# A minibinder against the acidic and aromatic surface of a HicB antitoxin

An aspartate flanked by methionine, valine and leucine marks the helical side of this binding site, next to strands that expose phenylalanines. The target is a type II toxin-antitoxin system HicB family antitoxin from Eubacteriales Family XIII, Incertae Sedis (possibly one domain of it), and the binder has 88 residues. All structures and binding outcomes here come from computation rather than experiment.

Target: MKYVYPAVLKKDDDGYFISFPDLQNCFTEGEDLSDAIAMAEDVLCLTLYNMEITGESIPEPSDIKEIQPKENETITLICCDTMEYRTYYNSKAVKKTVSIPEWMNEEATAKGINFSALLQESIAEKLGYKVSDNKK

Starting binder: SEEEDAGLSPEERRERRIERRREAFELYLEILPSVTPEEATLLAFLAQIPDATDARLREFAEDQGFSEAALEKALRLRREVEEKVARL

Modelled complex:
């Protein structure tokens, strides 16, 4: 799902601390402004995806005009799409029975090919997801 | 490690921090149901900013007005998680 939430960027000596007024326990740091925005997008996505899969109620975003920044703070909008987090949180594997030519099975097995990993990579590419390391 | 980050572009270092966050989040997620709200906020800080020092966590806890007991618990749990990760 796609979301937009206001974030508070607090400048300090070493960069930025970012928090989300509407989301408890959603915060990050960035080395500079561009890094802070990228890290904020990632942590927002992580937090909201976890709420989606746990069935937790997702708070409505505040109107940016209702947030009162302090002198060292800037308010901005952060967007995310939670679809990119599916591979990390939906860890339940399902079994699929497939048939391949005997010669293909023999040569692939001899080379130690991981059929499950290869299939997952190929499916992810066809679905338009980035290919990532097979983690969990 | 910090040495593994040497020579990486800013974008590559950011991607490494994102990967560490995702790994840390999964490790800390297992503990969150068994802790108090203050402890949960401190663990969320560590999960989302895994490179933060213990001093940075203390500063955050003091800014939030959290008890010394909650901070000590979060630091102990951090060490336990780090020991678990260190086993291959």
């Amino acid at each position: 799902m796609k979301y937009v939430y206001p974030a508070v960027l607090k400048k300090d000596d070493d960069g930025y601390f970012i928090s989300f007024p509407d989301l408890q326990n959603c915060f990050t740091e960035g080395e500079d402004l561009s890094d802070a925005i990228a890290m904020a997008e990632d942590v927002l996505c992580l937090t909201l995806y976890n709420m989606e899969i746990t069935g937790e109620s997702i708070p409505e975003p505040s109107d940016i005009k209702e947030i009162q920044p302090k002198e060292n703070e800037t308010i901005t909008l952060i967007c995310c799409d939670t679809m990119e987090y599916r591979t990390y949180y939906n860890s339940k594997a399902v079994k699929k029975t497939v048939s391949i030519p005997e010669w293909m099975n023999e040569e692939a097995t001899a080379k130690g090919i991981n059929f499950s990993a290869l299939l997952q990579e190929s499916i992810a590419e066809k679905l338009g997801y980035k290919v990532s390391d097979n983690k969990k | 490690s910090e040495e593994e980050d040497a020579g990486l572009s800013p974008e590559e270092r950011r991607e490494r921090r994102i990967e560490r966050r995702r790994e840390a989040f999964e490790l800390y997620l297992e503990i969150l149901p068994s802790v108090t709200p203050e402890e949960a906020t401190l663990l969320a800080f560590l999960a989302q900013i895994p490179d933060a020092t213990d001093a940075r966590l203390r500063e955050f806890a003091e800014d939030q007005g959290f008890s010394e007991a909650a901070l000590e618990k979060a630091l102990r749990l951090r060490r336990e998680v780090e020991e678990k990760v260190a086993r291959l």

Each variant is built on and compared with the reference, the best design so far. Mutated positions always belong to the binder, and the residues they contact belong to the target.

## The helical face and neighbouring strands

The first variant changes T to V at position 41 and Q to E at position 48, in the binder's second helix. T41 hydrogen-bonds to N25 and lies against F27, while Q48 bonds to the N25 backbone and touches V43. The modelled interface deteriorates sharply, and no reliable binding arrangement emerges. Losing hydrogen-bond donors and adding negative charge near an acidic surface could both contribute.

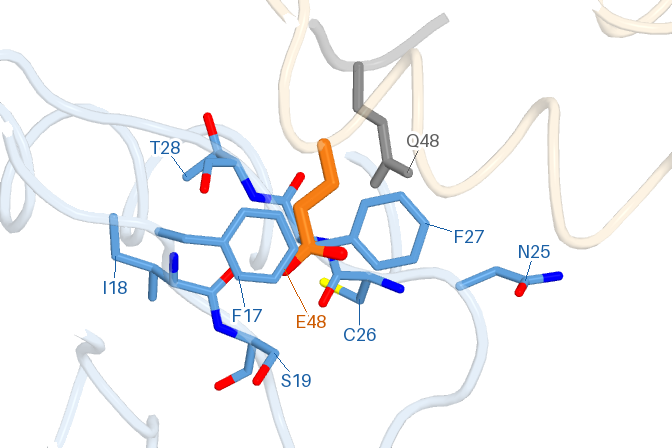
Q to E at position 48, overlaid on the earlier pose near target N25, C26 and F27, with the old side chain gray, the new one orange and target residues blue. Only one of the repeated predictions is pictured each time, with dashes for its possible hydrogen bonds; the text goes by what most predictions agree on, which may be fewer bonds.

In the first helix, R to L at position 22 accompanies F to M at position 25. R22 forms a salt bridge with D42 and a hydrogen bond with Y85; F25 rests against L46 and N50. Predicted affinity decreases greatly. L22 finds no lasting partner, M25 keeps only L46, and binder R21 loses its hydrogen bonds, suggesting a disturbance that spreads along the helix.

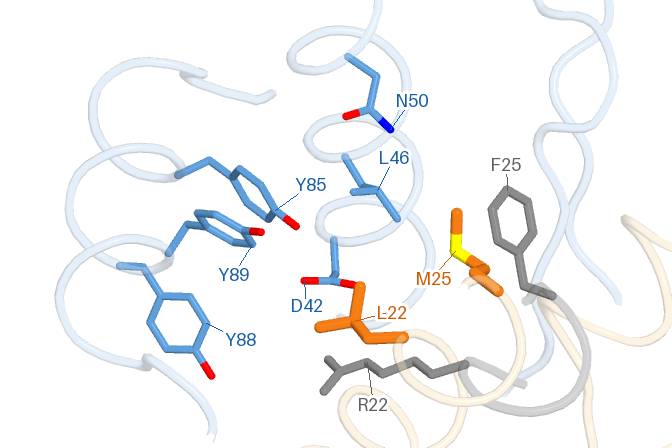
R to L at position 22 and F to M at position 25, with target D42, L46, N50 and Y85.

The next mutation is R to Q at position 21. This arginine pairs with D42, hydrogen-bonds to T28 and the M39 backbone, and lies along V43 and L46. The change is predicted to weaken binding severely. Glutamine retains L46 and a hydrogen bond to D42, but apparently lacks the charge and reach to link helix and strand.

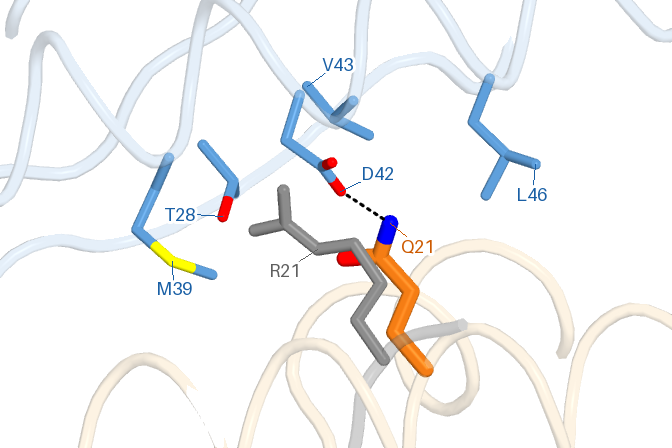
R to Q at position 21, with target T28, M39, D42, V43 and L46.

In the third helix, R to H at position 56 replaces the salt-bridge partner of E29. The variant underperforms in silico by a wide margin. Histidine only grazes E29, and binder F60 loses contact with F17. A short, mostly neutral side chain seems a poor match for this glutamate.

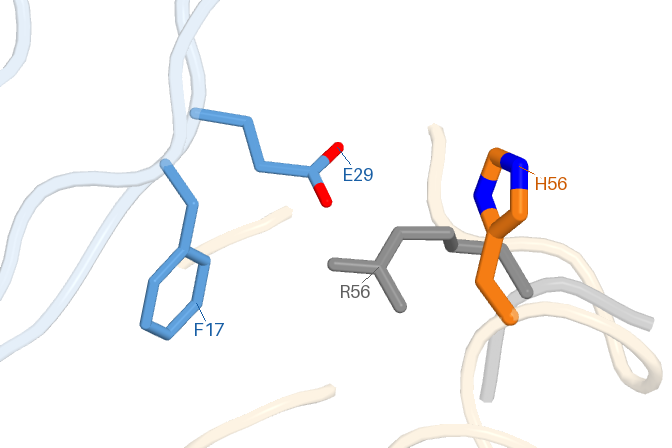
R to H at position 56, with target F17 and E29.

## The target's N25 loop and its surroundings

E to D at position 26, which has no regular target partner, is combined with A to G at position 44, which touches N25. The design is predicted to bind more weakly. Neither new residue holds a contact, and binder T41 also lets go of N25. The missing methyl group may matter, although both mutations could destabilize their helices.

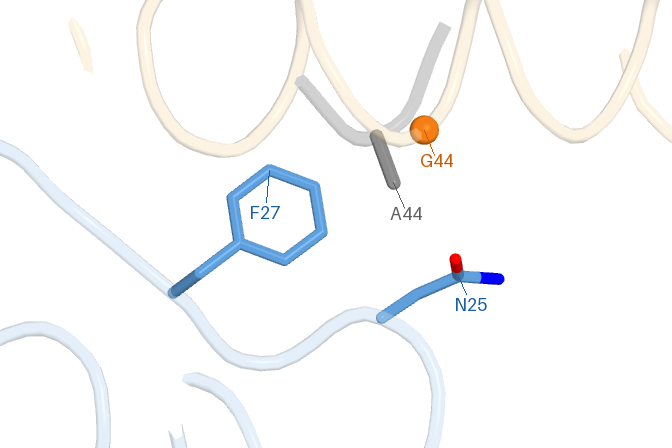
A to G at position 44, with target N25 and F27.

Another variant changes only A to M at position 44, the small side chain facing N25. Predicted affinity increases, and this design becomes the reference. Methionine has the same partner as alanine, so the contacts alone do not explain the gain; its longer, flexible chain may cover the loop more fully.

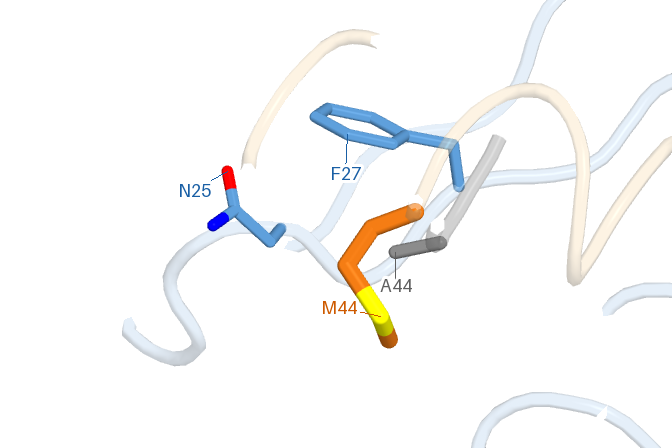
A to M at position 44, with target N25 and F27.

F to L at position 25 is then paired with R to A at position 56, altering the residues that meet L46 and E29, respectively. The modelled interface deteriorates drastically, leaving no dependable placement of the binder. Alanine cannot form the salt bridge and leucine offers less surface than phenylalanine, but their shares of the loss are unresolved.

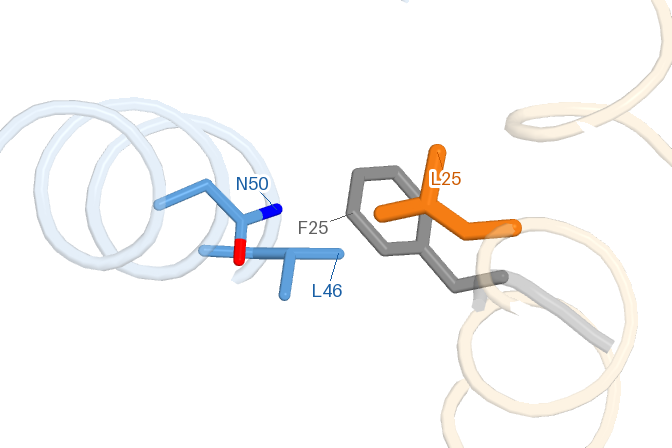
F to L at position 25, with target L46 and N50.

The following variant carries R to A at position 21 and Q to M at position 48. Here R21 engages T28, D42, V43 and L46, while Q48 bonds to the N25 backbone and touches C26 and V43. The pair is predicted to weaken binding greatly. M48 settles against F27, V43 and L46, but A21 holds no partner. The new nonpolar contacts apparently cannot offset the lost polar ones.

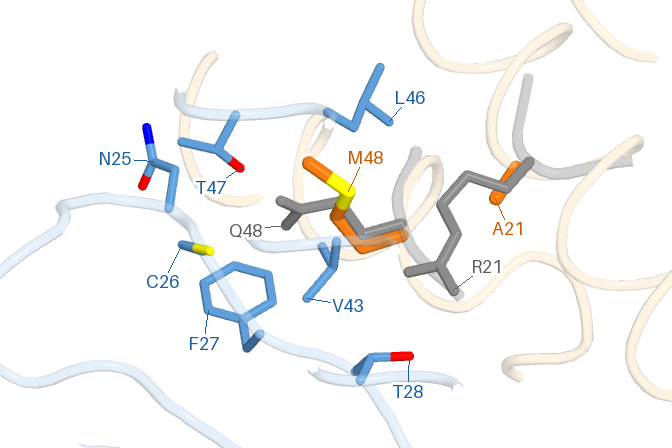
Q to M at position 48 and R to A at position 21, with target N25, F27, T28, V43 and L46.

Q to G at position 48 removes that same side chain from beside N25, C26 and V43. It comes with E to R at position 59, previously without a stable contact. The variant outperforms the reference in silico and replaces it, carrying both mutations forward with M44. The G48 backbone hydrogen-bonds to T28, binder I49 gains F17, and R59 brushes D14. Glycine may allow a closer approach and arginine may suit the acidic surroundings, but neither is tested alone.

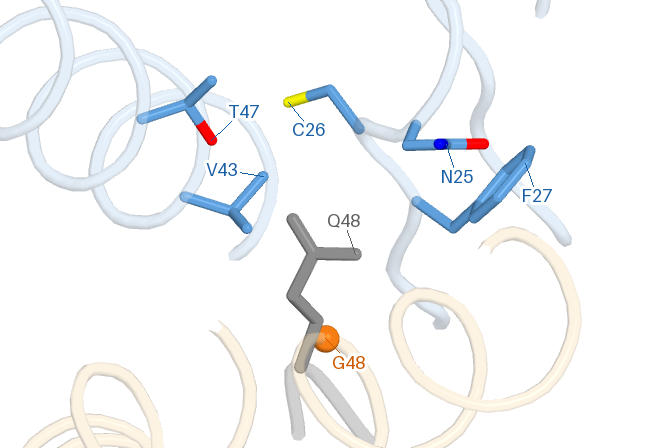
Q to G at position 48, with target N25, C26, F27 and V43.

Next come T to I at position 41 and I to K at position 49. T41 bonds to N25 and touches F27, while I49, in a loop, covers F17, T28 and E29. Predicted affinity decreases steeply. K49 gains a salt bridge to E29 but loses T28, and I41 keeps F27 without the hydrogen bond. The added ion pair appears insufficient to compensate.

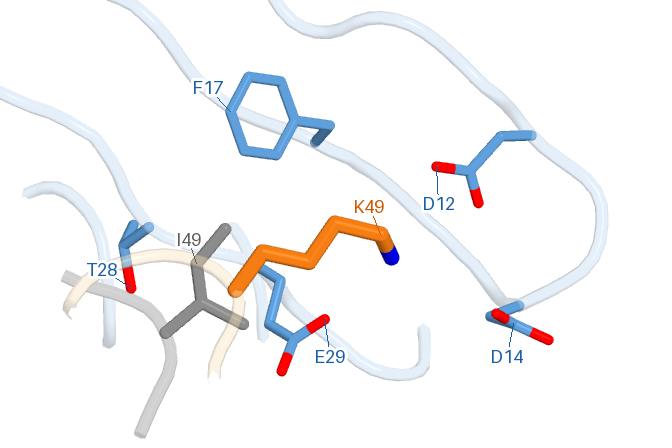
I to K at position 49, with target F17, T28 and E29.

## The acidic patch and aromatic contacts

R to H at position 21 revisits the arginine spanning T28, M39, D42, V43 and L46. This design is predicted to bind far more weakly. Histidine preserves the nonpolar contacts and hydrogen-bonds to D42, yet the salt bridge and the bonds to T28 and M39 disappear. As with glutamine, reach and charge are the likely deficits.

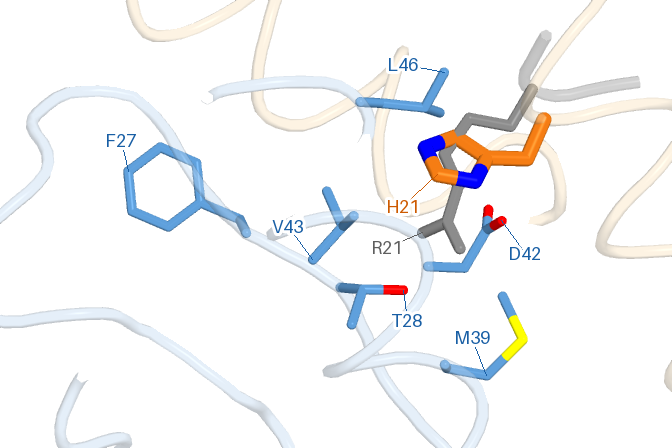
R to H at position 21, with target T28, M39, D42, V43 and L46.

R to K at position 13, the salt-bridge partner of E31, is combined with R to E at position 21, opposite D42. The modelled interface deteriorates heavily. Neither replacement keeps a partner, the binder shifts, and its R14 loses D35, A38 and M39. Repulsion between E21 and D42 is plausible, although the lysine may also contribute.

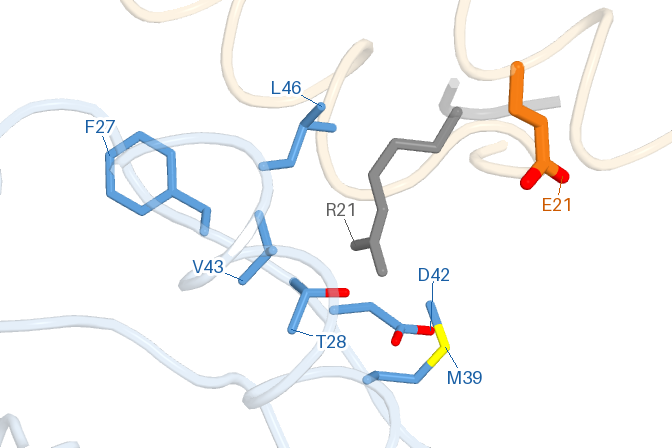
R to E at position 21, with target T28, M39 and D42.

F to A at position 60 removes a third-helix ring that lies against F17 and F27. Predicted affinity decreases substantially. Alanine reaches only F17, and new contacts from binder F45 to F27 and from R56 to D12 and D14 do not make up the difference. The exposed target rings probably need a large nonpolar cover.

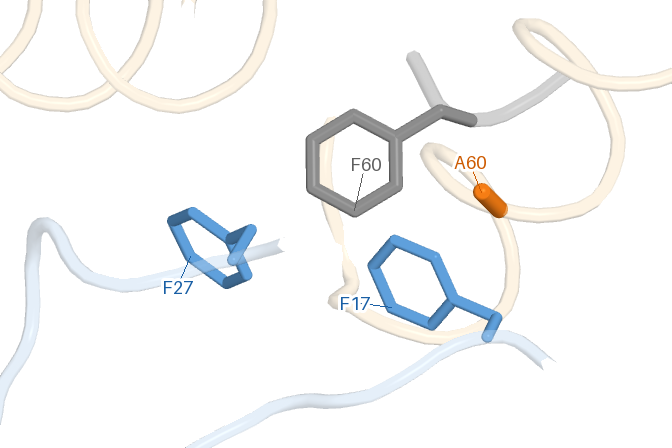
F to A at position 60, with target F17 and F27.

R to F at position 22 is joined by F to M at position 45. R22 engages D42, Y85 and Y89, and F45 touches F17. The variant underperforms in silico. F22 rests against L46 and Y89 without arginine's polar bonds, M45 only skims F17 and F27, and binder T41 loses its bond to N25. Either substitution could be responsible.

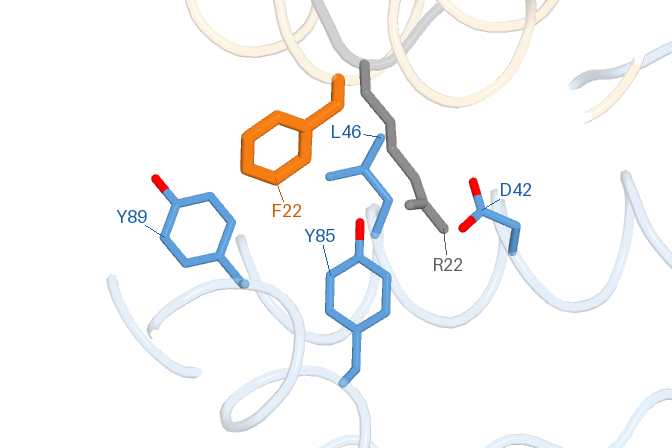
R to F at position 22, with target D42, L46, Y85 and Y89.

## Along the target's central helix

I to R at position 18, which lies over M39 and D42, is paired with G to Q at position 48, whose backbone bonds to T28. The combination is predicted to weaken binding. R18 hydrogen-bonds to Y89 but leaves M39. Q48 returns to N25 and V43, while the T28 bond and binder I49's contact with F17 vanish. This fits a benefit from glycine without isolating it.

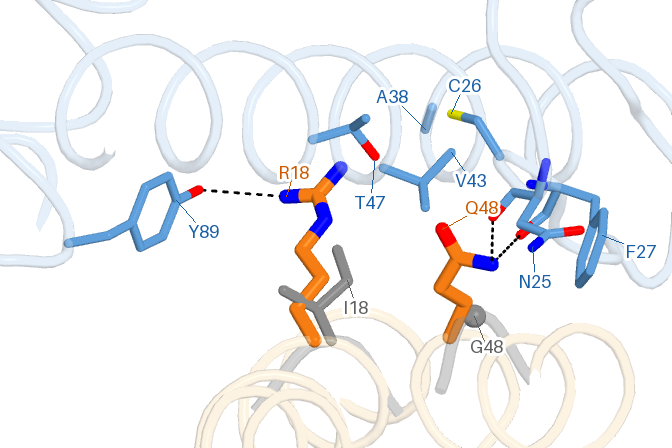
G to Q at position 48 and I to R at position 18, with target N25, A38, V43 and Y89.

L to F at position 29 enlarges a first-helix residue touching N50. The modelled interface deteriorates. The ring keeps N50 and reaches T54, but binder G48 loses its bond to T28. Extra bulk at this edge may disturb how the binder sits elsewhere.

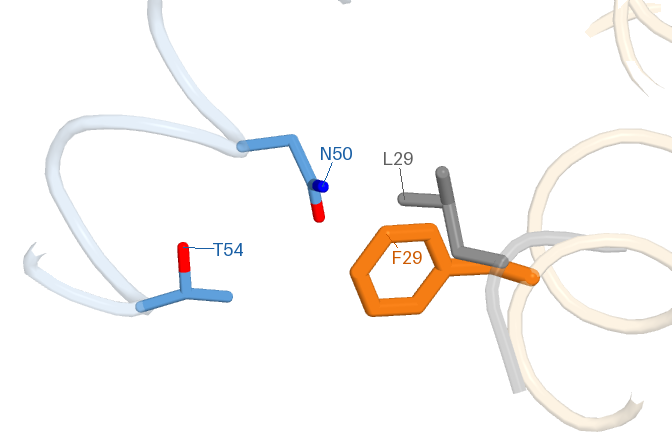
L to F at position 29, with target N50 and T54.

I to H at position 18, over M39 and D42, is tested with A to H at position 40, which just reaches N25. The design is predicted to bind more weakly. H18 keeps both partners and adds a hydrogen bond to D42, while H40 remains marginal. The contacts offer no clear explanation.

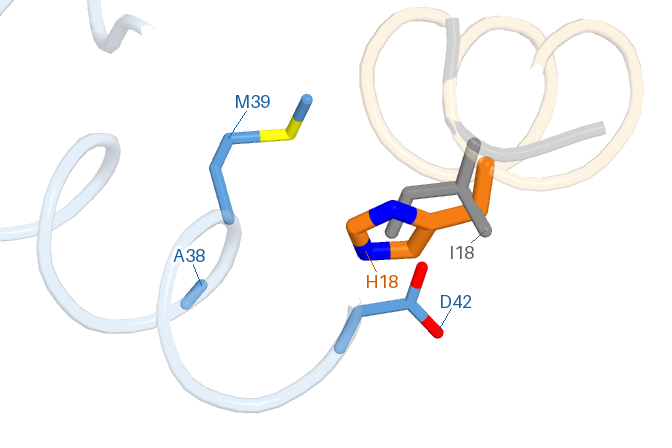
I to H at position 18, with target A38, M39 and D42.

## What the target asks of a binder

The best design carries A to M at position 44, Q to G at position 48 and E to R at position 59. It is predicted to bind far more tightly than the starting binder, and its interface is modelled with confidence.

Final binder: SEEEDAGLSPEERRERRIERRREAFELYLEILPSVTPEEATLLMFLAGIPDATDARLRRFAEDQGFSEAALEKALRLRREVEEKVARL

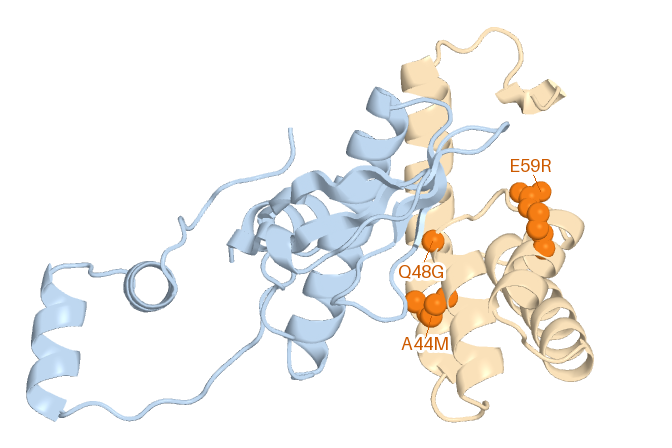
The final complex, with the target pale blue, the binder pale orange and side chains differing from the start as orange spheres.

The predictions favor arginines facing the target's acidic residues. Binder R21, linking D42 to T28 and the M39 backbone, and R56, paired with E29, have the clearest support. R13, R14, R17 and R22 extend this pattern to E31, D35 and D42, although none is tested alone.

They also favor nonpolar cover, especially binder F60 over target F17 and F27, with F45 and I49 nearby and I18 and F25 over M39 and L46. Near the N25 loop, the preferred arrangement combines a hydrogen-bonding threonine at position 41, methionine at 44 and glycine at 48, the last supported only together with R59.

The changes to avoid are shortening or neutralizing the arginines at 21 and 56, removing the ring at 60 and enlarging the leucine at 29. An added salt bridge or hydrogen bond does not by itself ensure higher predicted affinity.